Minibinder design against Cmr5

The site on the CRISPR type III-B/RAMP module-associated protein Cmr5 is a mostly helical surface where nonpolar side chains lie among glutamates, lysines and arginines. A binder has to cover the greasy parts while leaving the charged groups either a partner or access to water. The starting design is a 67-residue minibinder, and each variant is made from the best design so far, the incumbent. All structures and binding outcomes here are computed, with no measurements behind them.

Target sequence: MDDSTKIDMEEALRAIASMIERSEKAQEKFAQGTSQYTLQRNRIKALYVASSLIINELAENDVTDKFTKEDLEKALAPIASLISKSEKAQKKLDQGTWQHTMLRDNLKALYIASPLLTKASSEINARKEQTE

Starting binder: MSFRELFERFARESGLDRRFALQFDDDSFDALERSLRSRGASPEDQEFYARAYVRLARVAERYFGPQ

Variant 1. With F48P, predicted binding improves on the starting design. In binder helix 4, F48 lies against target E10, L13 and R14, whereas proline touches only R14. The pose shifts: binder Q23 hydrogen-bonds to target Y48, binder F24 meets target I55, and binder L32 meets target E10, which loses its hydrogen bond from binder Y49. Removing the bulky ring may let the binder settle more favorably. F48P is carried forward.

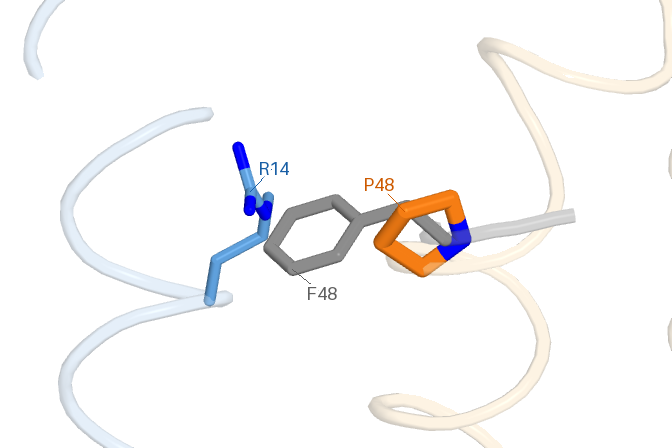
F48P beside target R14, with the old binder laid onto the new pose; close-ups show the old side chain in gray, the new one in orange and target residues in blue. The close-ups each come from a single predicted structure, whose polar contacts are dashed; the text goes by what most predictions agree on, which may be fewer bonds.

Variant 2. For binding to the target, D27N/E61F is predicted to be beneficial. In binder helix 3, D27 only grazes target A59. Asparagine packs against it and hydrogen-bonds to its backbone and to target N61, plausibly because an amide can donate hydrogen bonds where a carboxylate cannot. Binder position 61 makes no steady contact before or after, though its contribution cannot be separated. Both mutations join the incumbent.

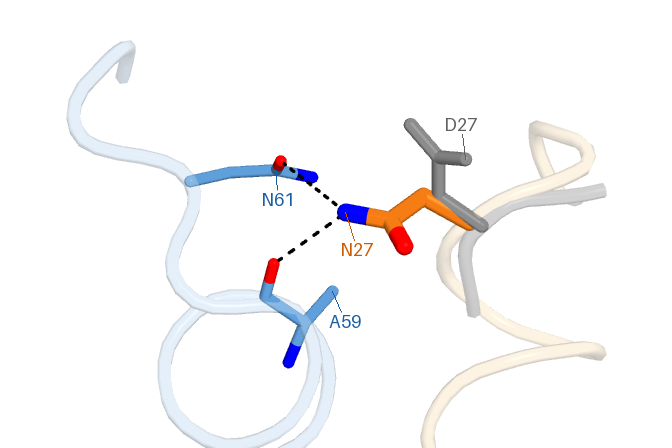
D27N with target A59 and N61.

Variant 3. Modelled binding after S28A/Y63N is far worse than the incumbent's. Binder Y63, in helix 4, hydrogen-bonds to target Q27 and lies across R41, I44 and K45; the short asparagine keeps only K45. Binder A28 rests on target I55, which serine hardly touches, but binder F24 leaves I55 and binder N27 loses its hydrogen bonds. The missing ring is a likely cause, although the mutations are not separated.

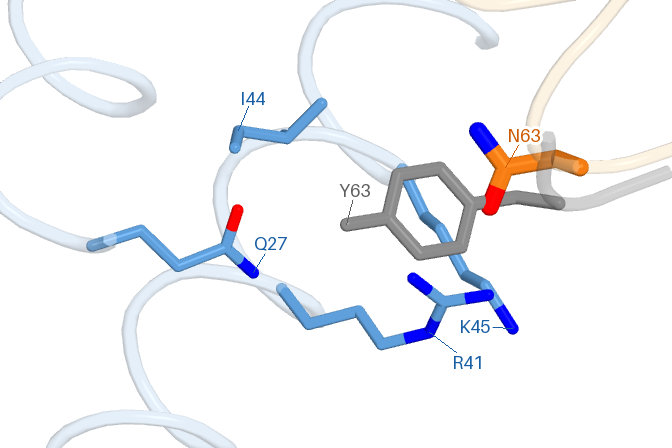
Y63N with target Q27, R41, I44 and K45.

Variant 4. The Y49R variant is predicted to lose much affinity. Binder Y49, in helix 4, packs against target E10 and R14. Arginine does too and adds salt bridges to target E10 and E11, but brings its positive charge close to R14. Nearby contacts rearrange, and binder P48 comes off R14. A neutral ring seems to suit this patch of mixed charge better.

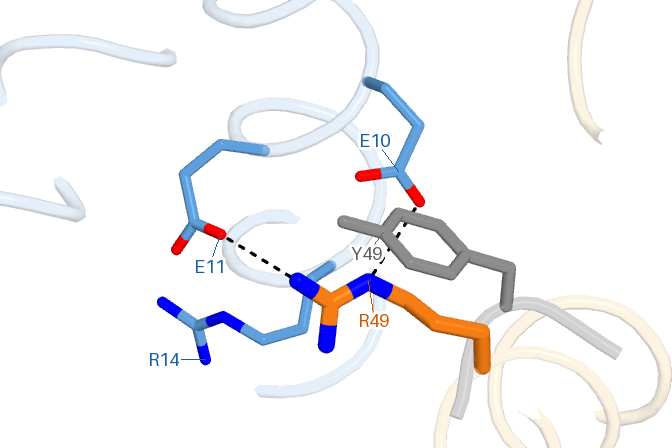
Y49R with target E10, E11 and R14.

Variant 5. With V59W/F64Y, predicted binding deteriorates sharply. In the incumbent's helix 4, V59 sits on target I44 and Y48, and F64 on target K45, Y48, V49 and F67. The variant has no reliable pose from which to read new contacts. Tryptophan may be too large for the valine's place, but the added hydroxyl at position 64 could also matter.

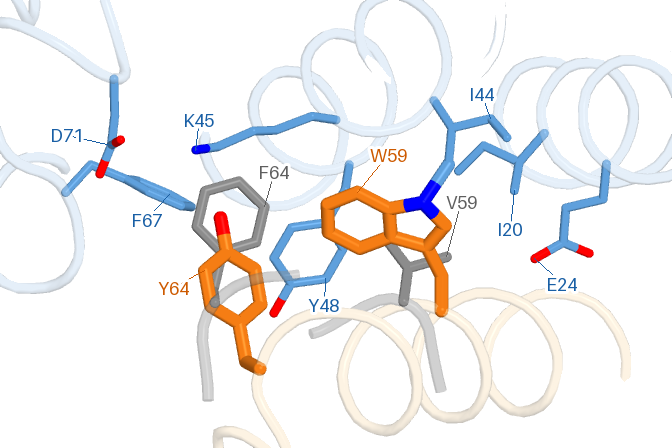
V59W/F64Y with target residues including I44, K45, Y48 and F67.

Variant 6. F3L is about neutral for predicted binding. Neither side chain at this position in binder helix 1 makes steady contact with the target, consistent with so little change. The incumbent keeps F3.

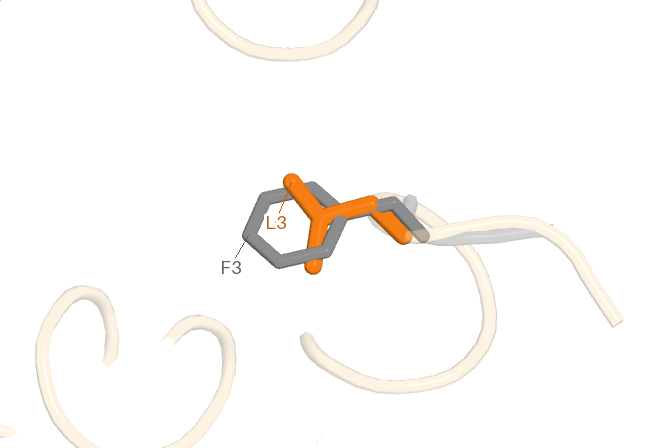
F3L, with no target residue near enough to draw.

Variant 7. Computed binding after R39A is worse than the incumbent's. Binder R39, in helix 3, packs on target I7 and forms a salt bridge with target E10. Alanine has neither the reach nor the charge to do so, and a new contact between binder L36 and E10 apparently does not compensate.

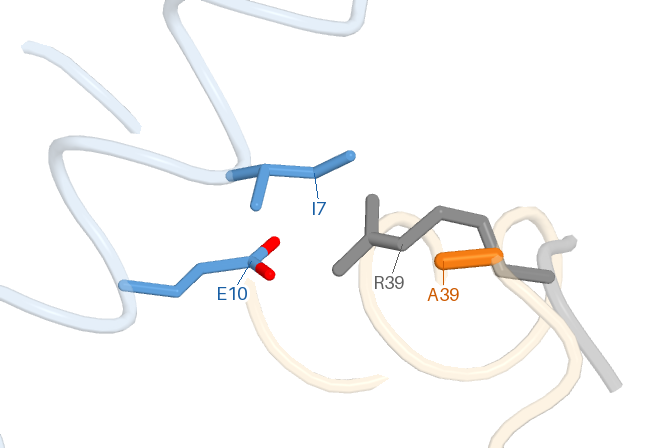
R39A with target I7 and E10.

Variant 8. The V59R variant suffers a large loss of predicted affinity, and its placement on the target becomes uncertain. A long, charged side chain is probably a poor match for the nonpolar surface of target I44 and Y48 that valine covers.

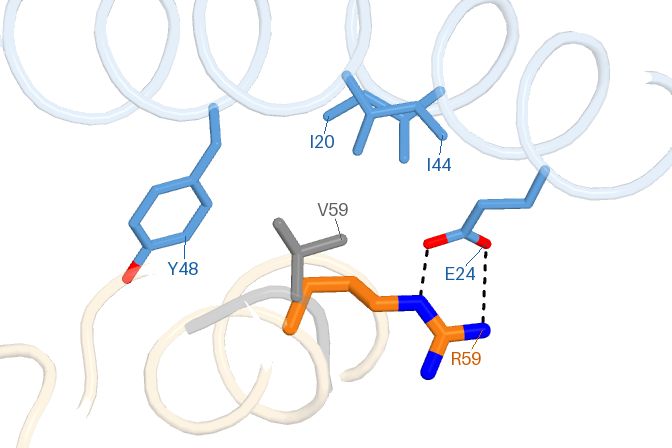
V59R with target I20, E24, I44 and Y48.

Variant 9. With L56V, modelled binding deteriorates severely. Binder L56, in helix 4, contacts target Y48 and S51, while the valine variant finds no dependable pose. Valine is shorter and less favorable in a helix, so it may leave this space underfilled.

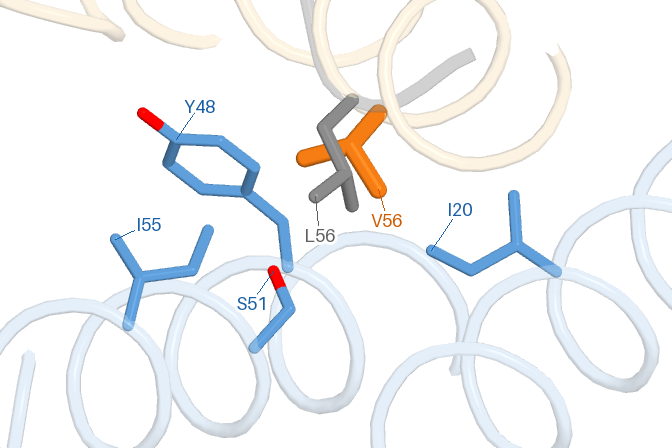
L56V with target I20, Y48, S51 and I55.

Variant 10. A60V/R62V is predicted to be strongly detrimental. Binder position 60 touches target Y48 as either alanine or valine. Binder R62 hydrogen-bonds to target Q27 and Y37, which valine cannot do, and V62 makes no steady contact. Binder F64 also leaves target V49 and F67, and binder P48 leaves target R14. Lost hydrogen bonds, crowding at position 60, or both could be responsible.

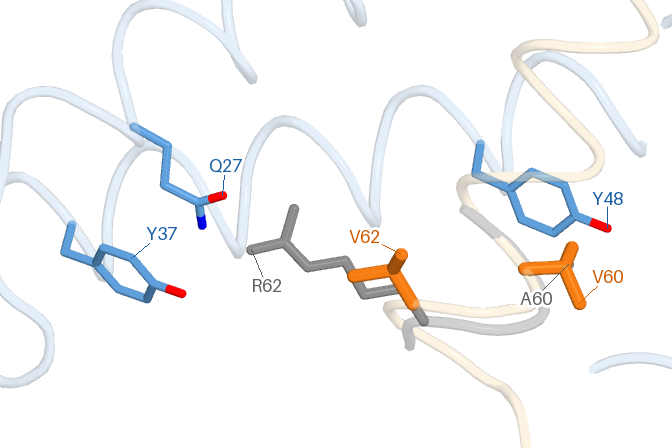
A60V/R62V with target Q27, Y37 and Y48.

Variant 11. Expected binding after L36R/P48D falls far below the incumbent's. Binder L36 only brushes target E10, while arginine forms a salt bridge with it. Binder D48 keeps proline's contact with target R14 and adds a salt bridge there. However, binder N27 loses its hydrogen bonds to target A59 and N61. The new charge pairs may draw the binder out of register, and exposed salt bridges often gain little over hydration.

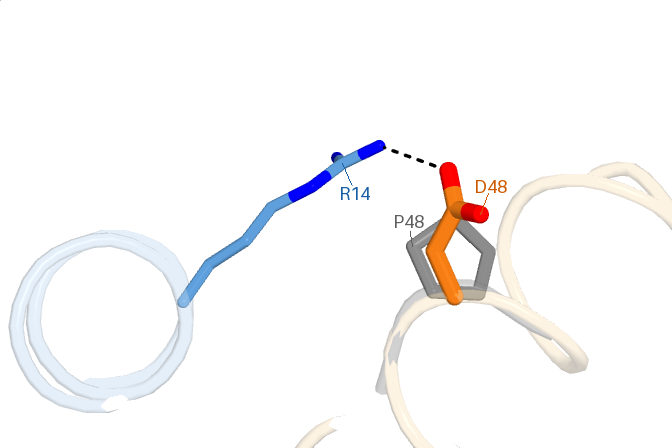
P48D with target R14.

Variant 12. The V59N variant loses much of its predicted affinity and cannot be placed with confidence. Asparagine is close to valine in size but polar. Taken with the tryptophan and arginine variants, this suggests that target I44 and Y48 need a partner that is both compact and nonpolar.

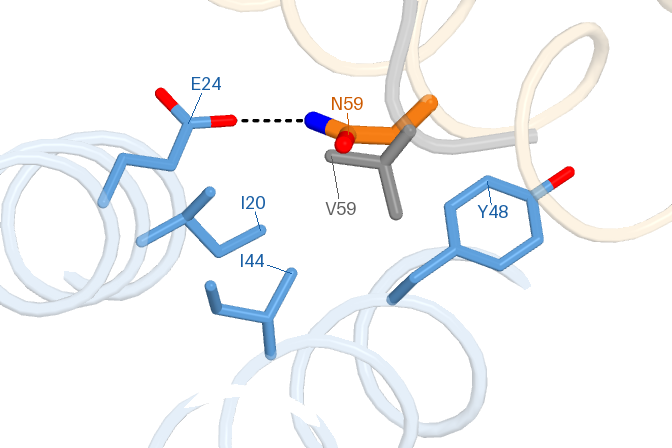
V59N with target I20, E24, I44 and Y48.

Variant 13. With Y63L, predicted binding deteriorates greatly. Like asparagine earlier, leucine retains target K45 but gives up Q27, R41 and I44. Binder L56 and V59 lose some packing, and binder R62 trades its hydrogen bond to target Y37 for a salt bridge with target E24. This single mutation suggests that hydrophobicity cannot replace tyrosine's broad ring and hydroxyl.

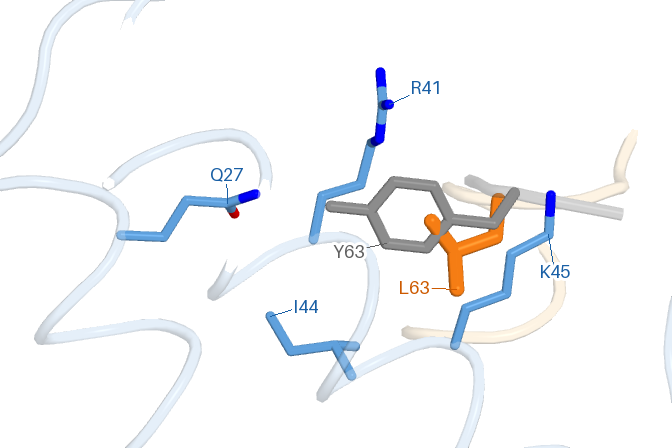
Y63L with target Q27, R41, I44 and K45.

Variant 14. Q23E/L56F is beneficial for modelled binding. In binder helix 2, Q23 is by now only loosely in touch with target Y48 and K66; glutamate packs on and hydrogen-bonds to Y48 and forms a salt bridge with K66. Binder F56 gives up leucine's contact with target Y48, keeps S51, and reaches L13, I16, A17, I20 and I55. The ring appears to fill a hydrophobic groove, but either mutation could account for the gain. Both are carried forward.

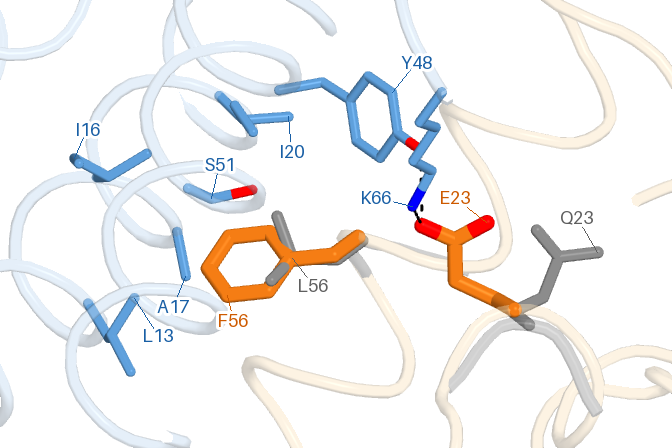
Q23E/L56F with target L13, I16, A17, I20, Y48, S51 and K66.

Variant 15. Predicted binding after D25H/R39N is worse than the incumbent's. Binder D25, in a loop, hydrogen-bonds to target N61, whereas histidine has no steady partner. Binder N39 hydrogen-bonds to target E10 but lacks arginine's salt bridge and its contact with target I7. Binder E23 also lets go of target Y48 and K66. The result agrees with R39A, though D25H may share the cost.

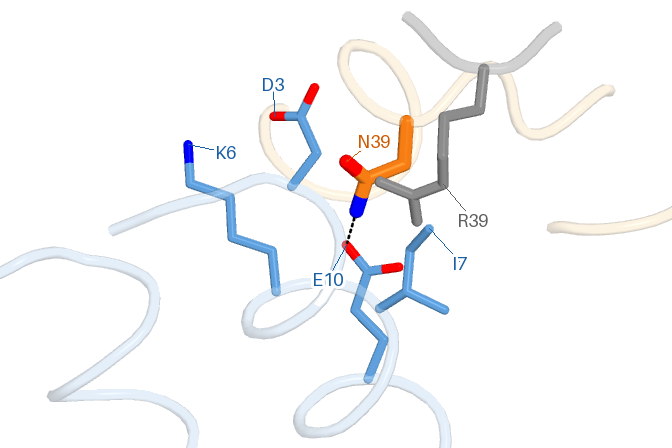
R39N with target D3, K6, I7 and E10.

Variant 16. The F24Y/Y49R variant shows a steep drop in computed affinity. Binder F24, in the loop, packs on target I55; tyrosine leaves it and only skims target Y48. Binder R49 keeps target E10 but loses R14, and binder E23 loses its contacts. Y49R is costly alone in an earlier incumbent, so the share due to F24Y is unclear.

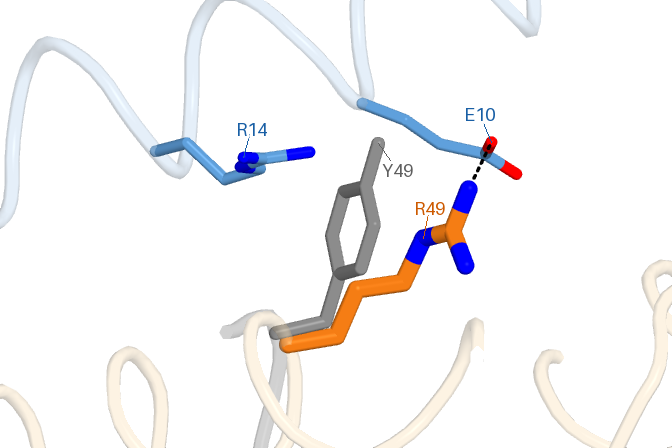
Y49R with target E10 and R14.

Variant 17. With S28D/R55I, predicted binding persists about unchanged. Binder I55, in helix 4, preserves arginine's packing on target A17, I20 and E21 without its salt bridges to E21 and E24. Binder D28 rests on target I55, where serine makes only slight contact, and binder D25 loses its hydrogen bond to target N61. Packing may matter more than charge at binder position 55, unless the two mutations offset each other. Neither is kept.

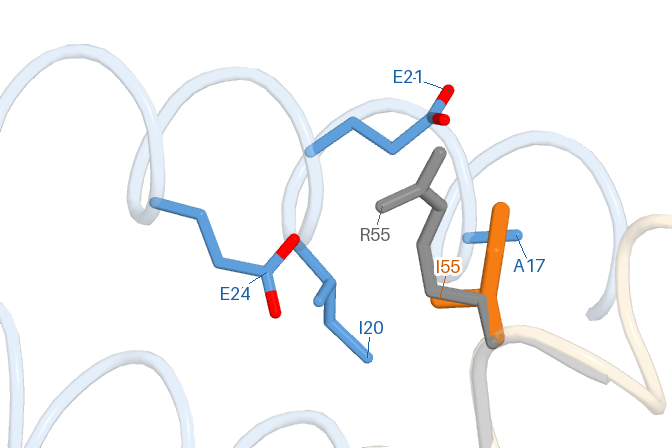
R55I with target A17, I20, E21 and E24.

Variant 18. F24R is predicted to be detrimental. Arginine abandons phenylalanine's contact with target I55 and barely reaches target K66, while binder E23 loses target Y48 and K66. The same losses accompany F24Y, suggesting that a fully nonpolar ring here helps hold its neighbor in place.

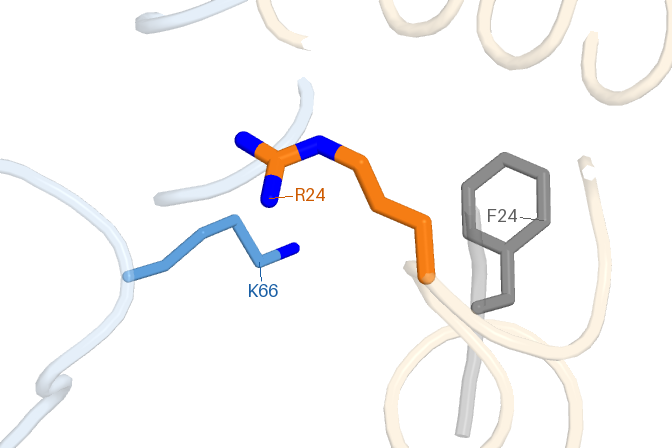
F24R near target K66, with the old binder laid onto the new pose.

The best design is variant 14, which carries Q23E/D27N/F48P/L56F/E61F. Its modelled interface is confident, and its predicted binding is far better than that of the starting design.

Final binder: MSFRELFERFARESGLDRRFALEFDDNSFDALERSLRSRGASPEDQEPYARAYVRFARVAFRYFGPQ

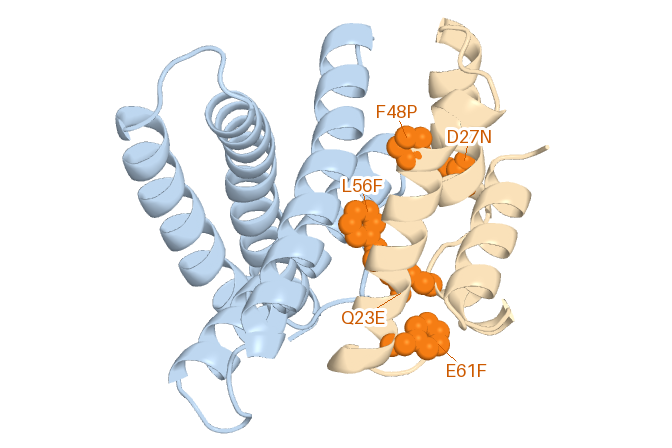
The final complex, with the target in pale blue, the binder in pale orange and side chains that differ from the start as orange spheres.

The predictions favor an interface carried by binder helix 4. They call for a large hydrophobic residue at position 56, with phenylalanine reaching the groove from target L13 to I55, and a compact nonpolar one at 59, against target I20, I44 and Y48. Tyrosine is preferred at 63, across target Q27, R41, I44 and K45, and at 49, over target E10 and R14. Proline does better than phenylalanine at 48. Binder A60, R62 and F64 are worth retaining, although none is tested alone.

Around this core, the models favor binder F24 on target I55 and binder R39 at target E10. The improved variants also bring binder N27 to target A59 and N61, and binder E23 to target Y48 and K66, each alongside a second mutation. Binder positions 3 and 55 appear more tolerant. The changes to avoid are shrinking 56, putting polar or bulky groups at 59, removing the rings at 24, 49 and 63, and adding salt bridges at the expense of existing packing and hydrogen bonds.